Shaping a minibinder for a DUF937 domain-containing protein

How does a small helical binder cover a greasy surface while accommodating the charged side chains and backbone groups around it? That is the problem posed by this mostly helical site on a DUF937 domain-containing protein from Alphaproteobacteria.

Target sequence: MGLFDELAGVVENAIKSHPGGLGGVMNDALTHLGGIDGVVKTLNEAGLGAKVNSWLGEGPNTPITADEIKNALAPEHLQQIASKLGVPPNLVAEVLAQHLPSAVSGSAKR

Starting binder: SKEELRLSRRIIKAMEEFAKKNFGLGKDALKNLVENEDKTKEFAEERLGMKGDPMFRIVFSIIMHIIRKMLANQ

Structure prediction before any mutation:
């Protein structure tokens, strides 16, 4: 009805106002972290190396949570990414948590 | 992208269905969706056949963020 139509309009405008869409959020976040290599290094240093190894190897990817991302990143990096993208920091962490396993696995050097 | 826009419409429709089934579509529908975010997400994932889908989670998170902002401005 009117309430959900209003929500739809606001959501569409938010998606359109980011030049790369939601994929752009992911790409910008990766760039700020030093690409796939930078993310791998950061997660290894935070003690999440087993998860990273599962993503780089064969077999199922071990999931990572937004909380684990928040704990692994410096708070200032997460805020910088969020501010540049015009989104809240928790959304950046959620985007990374959902996309990193696939991105790392798909970008494994061969 | 067009795919993200299409997905957002599908998720919002599923959210509306969930609200209708569980709370009604009154003035508190968005508040109730936020208060029951996990169940709303689970319903929409199942409705769209997108459990574990990374794009679903991102778009859903944006929608929930926007709902929270709309509620805070009212």
């Amino acid at each position: 009805m009117g309430l959900f139509d209003e929500l739809a309009g606001v959501v569409e405008n938010a998606i359109k106002s980011h030049p790369g869409g939601l994929g752009g959020v992911m790409n910008d976040a990766l760039t700020h972290l030093g690409g796939i290599d930078g993310v791998v290094k950061t997660l290894n240093e935070a003690g999440l190396g087993a998860k990273v190894n599962s993503w780089l190897g064969e077999g199922p990817n071990t999931p990572i949570t937004a909380d684990e991302i928040k704990n692994a990143l410096a708070p200032e990096h997460l805020q910088q990414i969020a501010s540049k993208l015009g989104v809240p920091p928790n959304l950046v962490a959620e985007v990374l948590a959902q996309h990193l396993p696939s991105a790392v696995s798909g970008s494994a050097k061969r | 992208s067009k795919e993200e826009l299409r997905l957002s419409r599908r998720i919002i429709k599923a959210m509306e269905e969930f609200a209708k089934k569980n709370f009604g579509l009154g003035k508190d529908a968005l508040k109730n969706l936020v208060e029951n975010e996990d169940k709303t997400k689970e319903f929409a994932e199942e409705r769209l056949g997108m459990k574990g889908d990374p794009m679903f989670r991102i778009v859903f998170s944006i929608i929930m963020h926007i709902i929270r902002k709309m509620l805070a401005n009212q």

All structures and binding changes described here come from computation, and none has been measured. Each variant mutates the parent sequence, meaning the best binder so far.

1. What do S1M and L5I do at the binder's N-terminus? Ser1 grazes target Ile15 and Gly21, while Leu5 lies against target Glu12, Ile15 and Lys16. Computed binding holds level, and the parent sequence stays. Met1 reaches target Lys16 and Ile5 keeps leucine's partners, but binder Glu4 loses a hydrogen bond, so small effects may cancel.

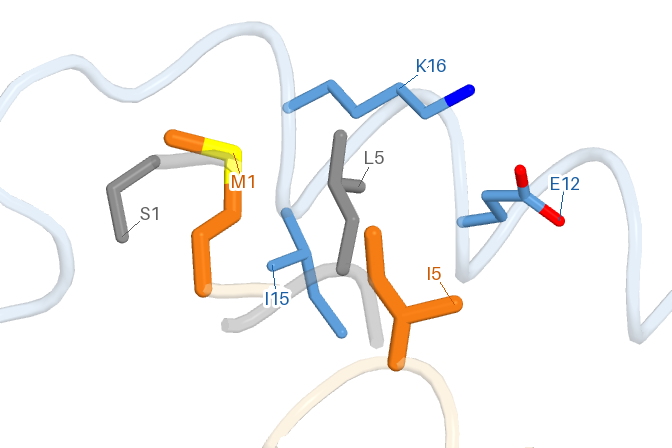
L5I and S1M, with old side chains in gray, new ones in orange, and target Glu12, Ile15 and Lys16 in blue. Each close-up shows one of several predicted models, with close polar atoms joined by dashes; a bond that most other predictions lack is treated as absent in the text.

2. How does E16K with I62F fare? Glu16, in helix 1, touches target Phe4, and Ile62, in helix 3, touches target Leu22 and Leu91. Computed binding goes up, and both mutations are kept. Lys16 still meets Phe4, while Phe62 adds target Ala14 and Ile15. The ring plausibly fills this hydrophobic patch more completely, though its effect is not separated from the charge reversal.

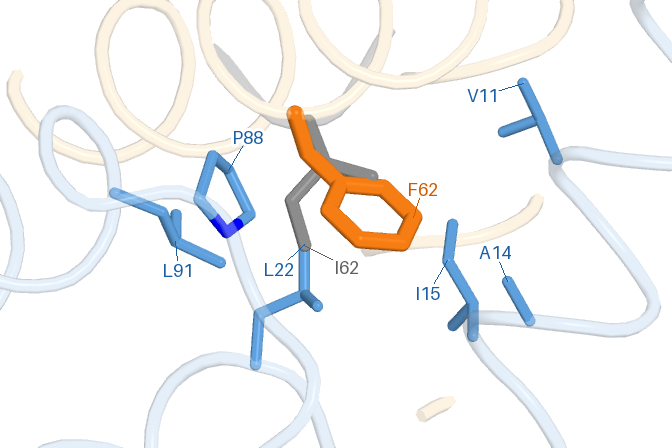
I62F among target Ala14, Ile15, Leu22 and Leu91.

3. What comes of pairing I12V with I63F? Ile12 rests on target Leu7, Ala8 and Val11, and Ile63 shares Val11. There is little change in computed binding, so neither is adopted. Val12 contacts target Phe4 and Ala8, and Phe63 covers Leu7 and Val11. The larger residue may make up for the smaller one.

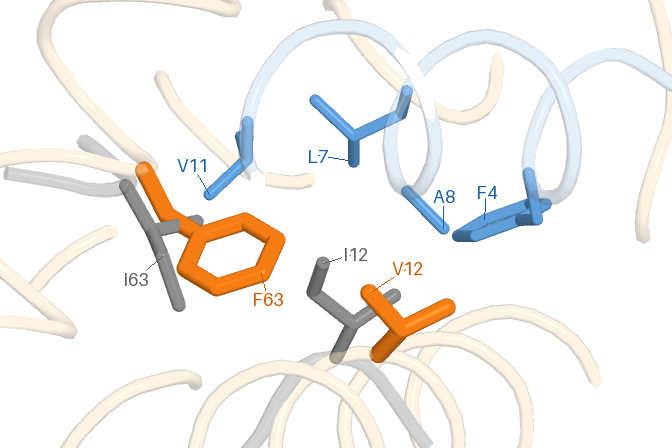
I12V and I63F beside target Phe4, Leu7, Ala8 and Val11.

4. What happens with A29P, R57E and F62Q? Ala29, in helix 2, touches target Phe4, and Phe62 occupies its hydrophobic patch. Arg57 forms a salt bridge with target Glu94 and a hydrogen bond with target Gln98. Computed binding goes down, and the variant is dropped. Pro29 adds target Leu3, but Glu57 has no lasting contact and Gln62 only skims the patch. Charge repulsion, lost packing and helix strain from proline could each contribute.

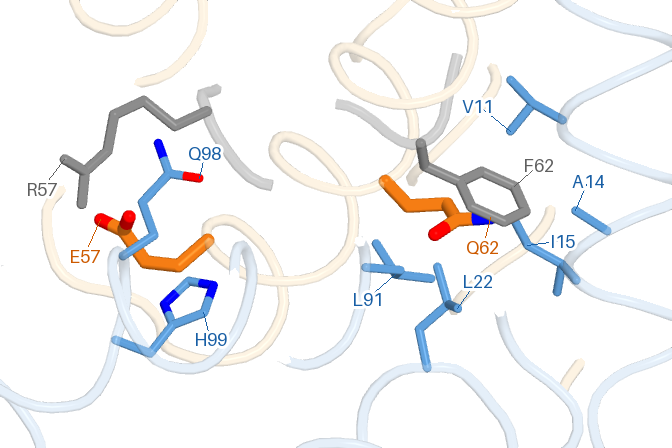
F62Q and R57E with target Ala14, Leu22, Leu91 and Gln98.

5. How does helix 3 respond to F62R, I63W and H65K? Phe62 contacts target Ala14, Ile15, Leu22 and Leu91, while Ile63 meets target Val11 and His65 meets target Pro88. Computed binding goes down sharply, leaving the parent sequence in place. The variant cannot be positioned reliably, so its contacts are unknown. Burying arginine's charge or tryptophan's bulk may be costly.

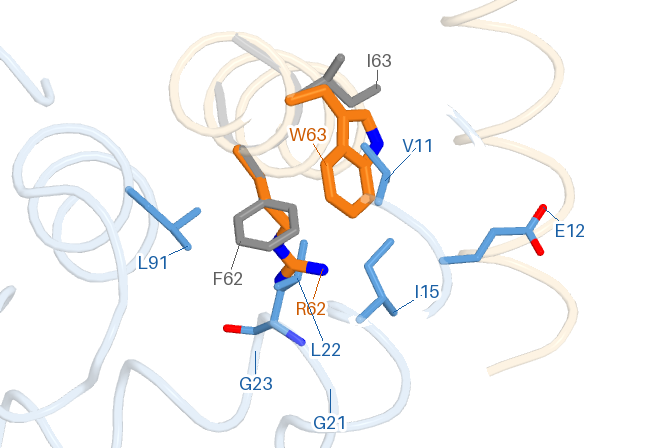
F62R and I63W laid onto the parent's pose, near target Val11, Ile15, Leu22 and Leu91.

6. What about R10K, A29S and H65F? Arg10 has no regular target partner, Ala29 touches target Phe4, and His65 touches target Pro88. Computed binding stays about the same, and none is retained. Lys10 remains unengaged, Ser29 keeps Phe4, and Phe65 extends to target Gly86 and Val87. Binder Leu25 loses Phe4, which may offset the wider contact with this target loop.

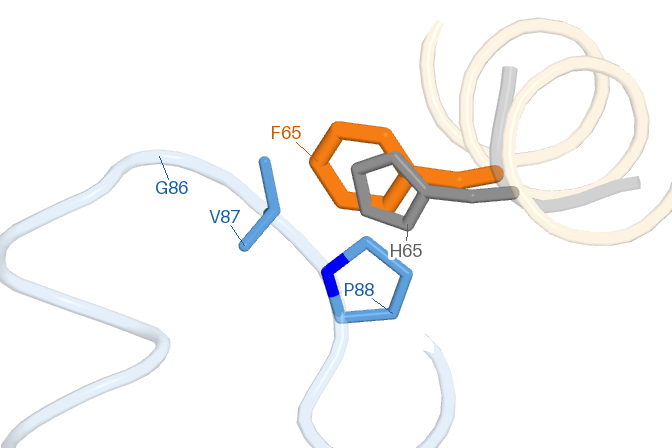
H65F next to target Gly86, Val87 and Pro88.

7. Where do S8A, D53N and S61L lead? Ser8 brushes target Val11 and Ile15, Asp53 sits in a loop without a stable target contact, and Ser61 brushes target Asn90 and Leu91. Computed binding goes up, and all three enter the parent sequence. Only position 61 changes its contacts appreciably, with leucine settling against target Asn90 and Glu94. That packing may help, as may alanine's preference for helices.

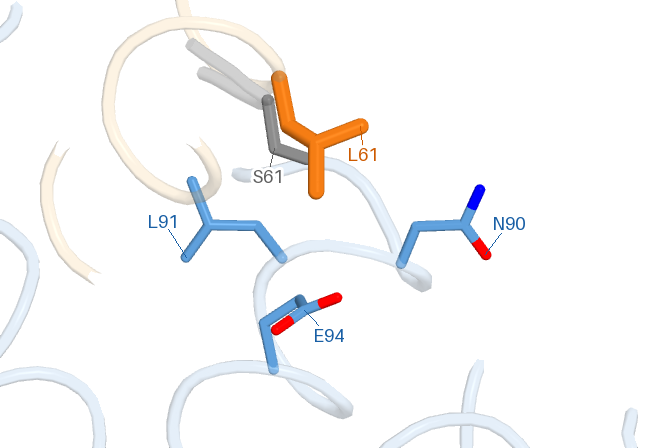
S61L beside target Asn90, Leu91 and Glu94.

8. What is the effect of I12G with A29L? Ile12 lies against target Leu7, Ala8 and Val11, and Ala29 against target Phe4. Computed binding goes far down, and both are discarded. Gly12 merely grazes Phe4. Leu29 adds target Leu3, but binder Leu30 and Leu33 lose Phe4. Glycine probably leaves a cavity and loosens helix 1, while leucine may crowd its neighbours.

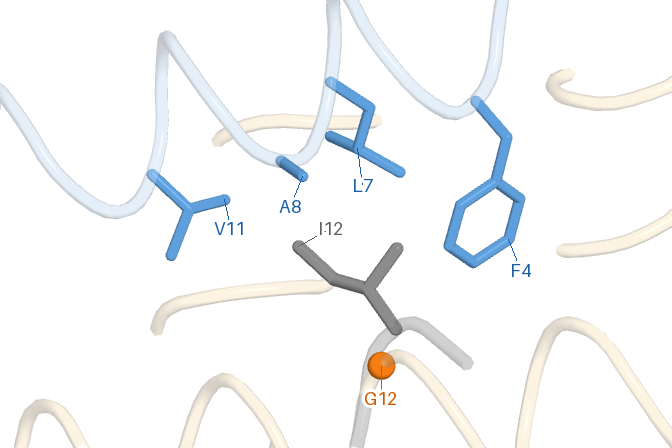
I12G facing target Phe4, Leu7, Ala8 and Val11.

9. How do E4I and M15I affect helix 1? Glu4 contacts target Gly21 and Leu22 and hydrogen-bonds to the backbone of target Leu22 and Gly23. Met15 hardly reaches target Phe4. The pair sends computed binding down and is not kept. Ile4 touches target Ile15 and Leu22, while binder Ile15 makes only glancing contacts. The new packing probably cannot repay the lost hydrogen bonds.

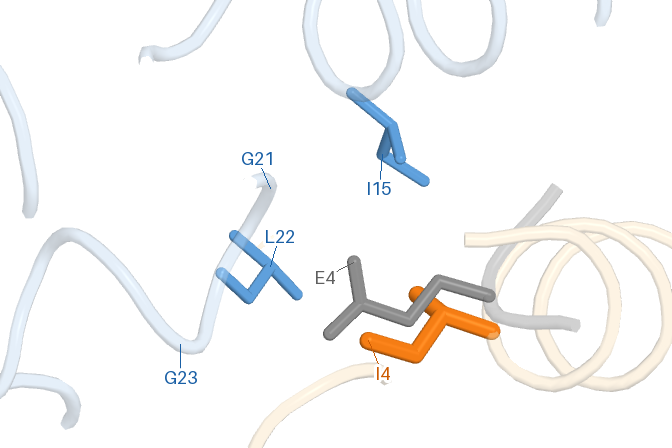
E4I near target Ile15, Gly21, Leu22 and Gly23.

10. What do K39E and R47K do in helix 2? Neither original residue consistently touches the target. Computed binding is essentially unchanged, and the parent sequence stands. The replacements make no lasting contact either, which likely explains why even a charge reversal is tolerated.

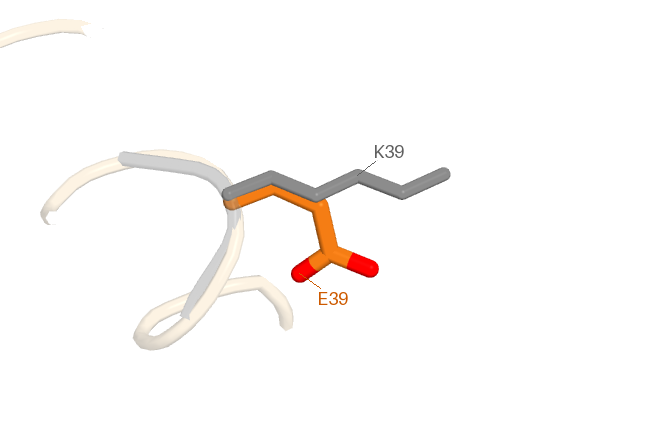
K39E, with no target residue close enough to draw.

11. How does L61I with H65M compare? Leu61 rests on target Asn90 and Glu94, and His65 on target Pro88. Computed binding goes down, so both are set aside. Ile61 adds target Leu91 and Met65 adds target Val87, so the contacts do not explain the decline. Isoleucine's branching near the backbone may suit this helix less well.

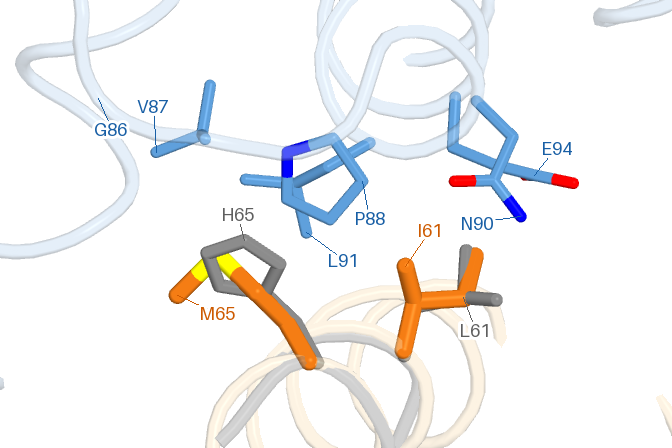
L61I and H65M with target Val87, Pro88, Asn90, Leu91 and Glu94.

12. What follows from L5I with A8N? Leu5 contacts target Glu12, Ile15 and Lys16, while binder Ala8 skims target Val11 and Ile15. This pair moves computed binding up and is carried forward. Ile5 gives up Ile15, while Asn8 meets Val11 and hydrogen-bonds to the backbone of target Ala8. Since variant 1 included L5I and changed little, the new bond is a plausible explanation, although A8N is never tested alone.

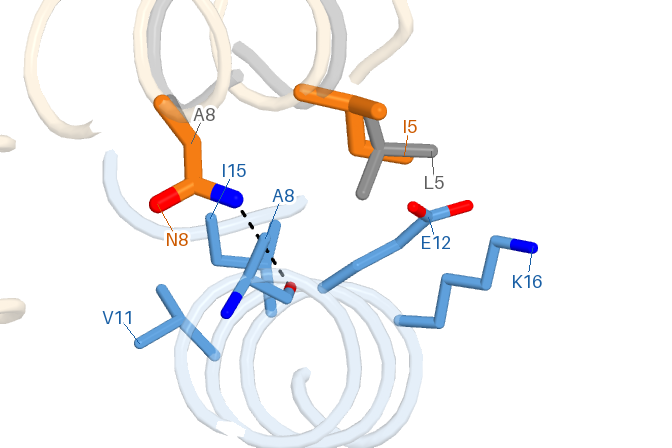
L5I and A8N beside target Ala8, Val11, Glu12, Ile15 and Lys16.

13. What results from I12D and F62M? Ile12 now touches target Phe4, Leu7 and Ala8, and Phe62 spans a patch including target Val11, Ile15, Leu22 and Leu91. Computed binding goes down steeply, and the parent sequence is retained. No dependable bound arrangement emerges. Aspartate's charge is probably ill suited to this nonpolar surface, and methionine may replace the ring poorly.

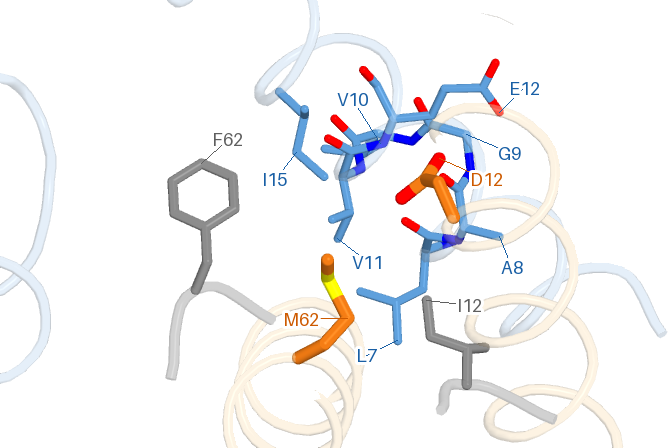
F62M and I12D laid onto the parent's pose, near target Leu7, Ala8, Val11 and Ile15.

14. How do L25I and L30F play out? Leu25, in a binder loop, touches target Phe4, and Leu30, in helix 2, touches target Leu3 and Phe4. Computed binding scarcely moves, and neither is kept. Both replacements preserve those contacts, and Phe30 adds target Leu7. Extra hydrophobic bulk here seems to offer little.

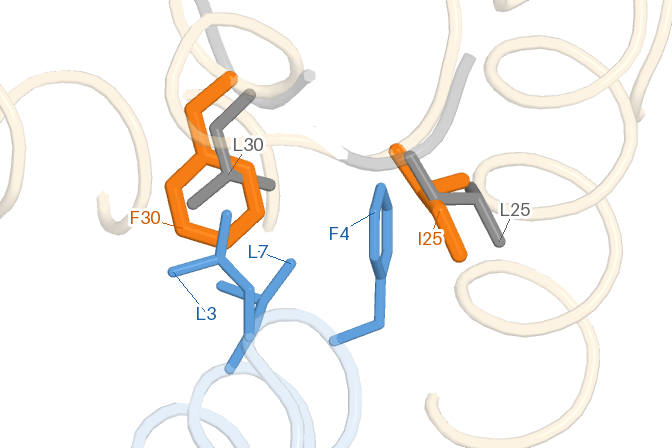
L30F and L25I around target Leu3, Phe4 and Leu7.

15. What do L30Y and R57K bring? Leu30 lies against target Leu3 and Phe4, and Arg57 forms a salt bridge with target Glu94. Computed binding goes up, making this the parent sequence. Tyr30 contacts target Leu3 and Leu7 and hydrogen-bonds to the Leu3 backbone, while Lys57 touches Glu94 without the salt bridge. The level result with phenylalanine suggests that tyrosine's hydroxyl matters, though both variants carry a second mutation.

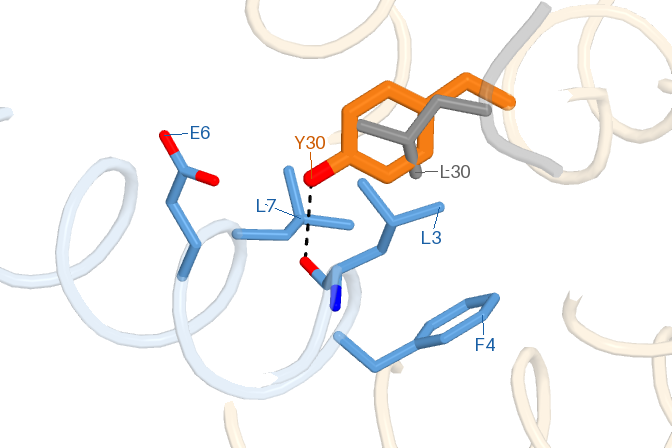
L30Y beside target Leu3, Phe4, Glu6 and Leu7.

16. What happens with Y30L and H65F? Tyr30 bonds to the target's Leu3 backbone and touches Leu3 and Leu7, while His65 rests on target Val87 and Pro88. Computed binding goes down markedly, and the variant is dropped. Leu30 keeps only its Leu3 packing, and Phe65 keeps histidine's partners. The binder shifts, and its Pro54 loses a backbone hydrogen bond to target Gln98. Both new residues appear together in variant 6 without harm, so the shift and lost bonds may depend on the surrounding sequence.

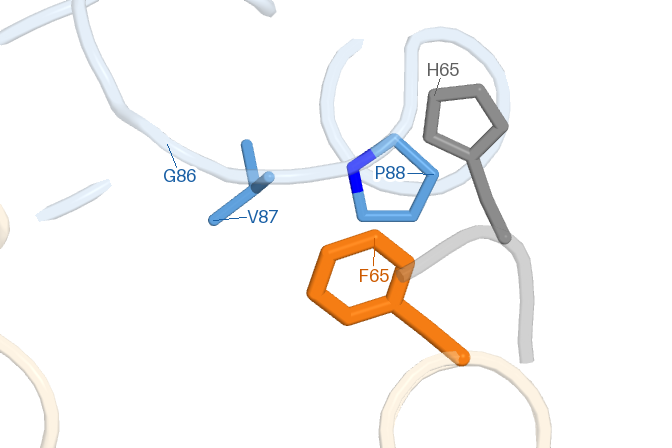
H65F near target Gly86, Val87 and Pro88, with the parent laid onto the variant's pose.

Variant 15 is the best design overall, with computed binding far above the start. It carries L5I, S8N, E16K, L30Y, D53N, R57K, S61L and I62F.

Final binder: SKEEIRLNRRIIKAMKEFAKKNFGLGKDAYKNLVENEDKTKEFAEERLGMKGNPMFKIVFLFIMHIIRKMLANQ

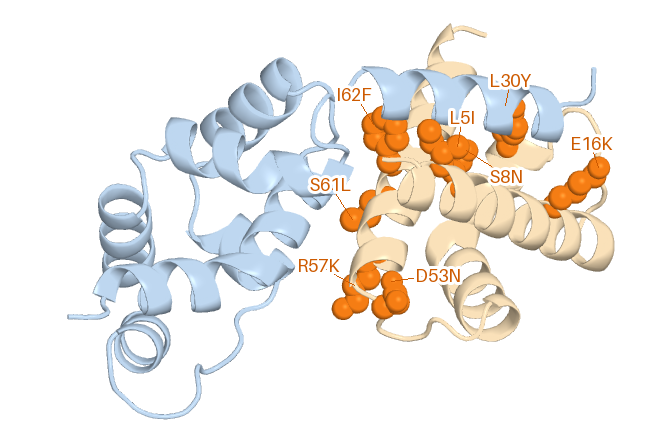
The final complex, with the target pale blue, the binder pale orange, and side chains that differ from the start as orange spheres.

What does this target want from a binder? The predictions favor a hydrophobic centre, with a branched nonpolar residue at binder position 12 against target Phe4, Leu7 and Ala8, and phenylalanine at 62 among target Ala14, Ile15, Leu22 and Leu91. Around it, they favor side chains that hydrogen-bond to the target's backbone, as binder Glu4, Asn8 and Tyr30 do, along with leucine at 61 and histidine retained at 65.

Because the mutations come in groups, these preferences remain inferences. The predictions argue against glycine or aspartate at 12, polar or charged residues at 62, an acid facing target Glu94, and trading hydrogen bonds to the target's backbone for hydrophobic contact.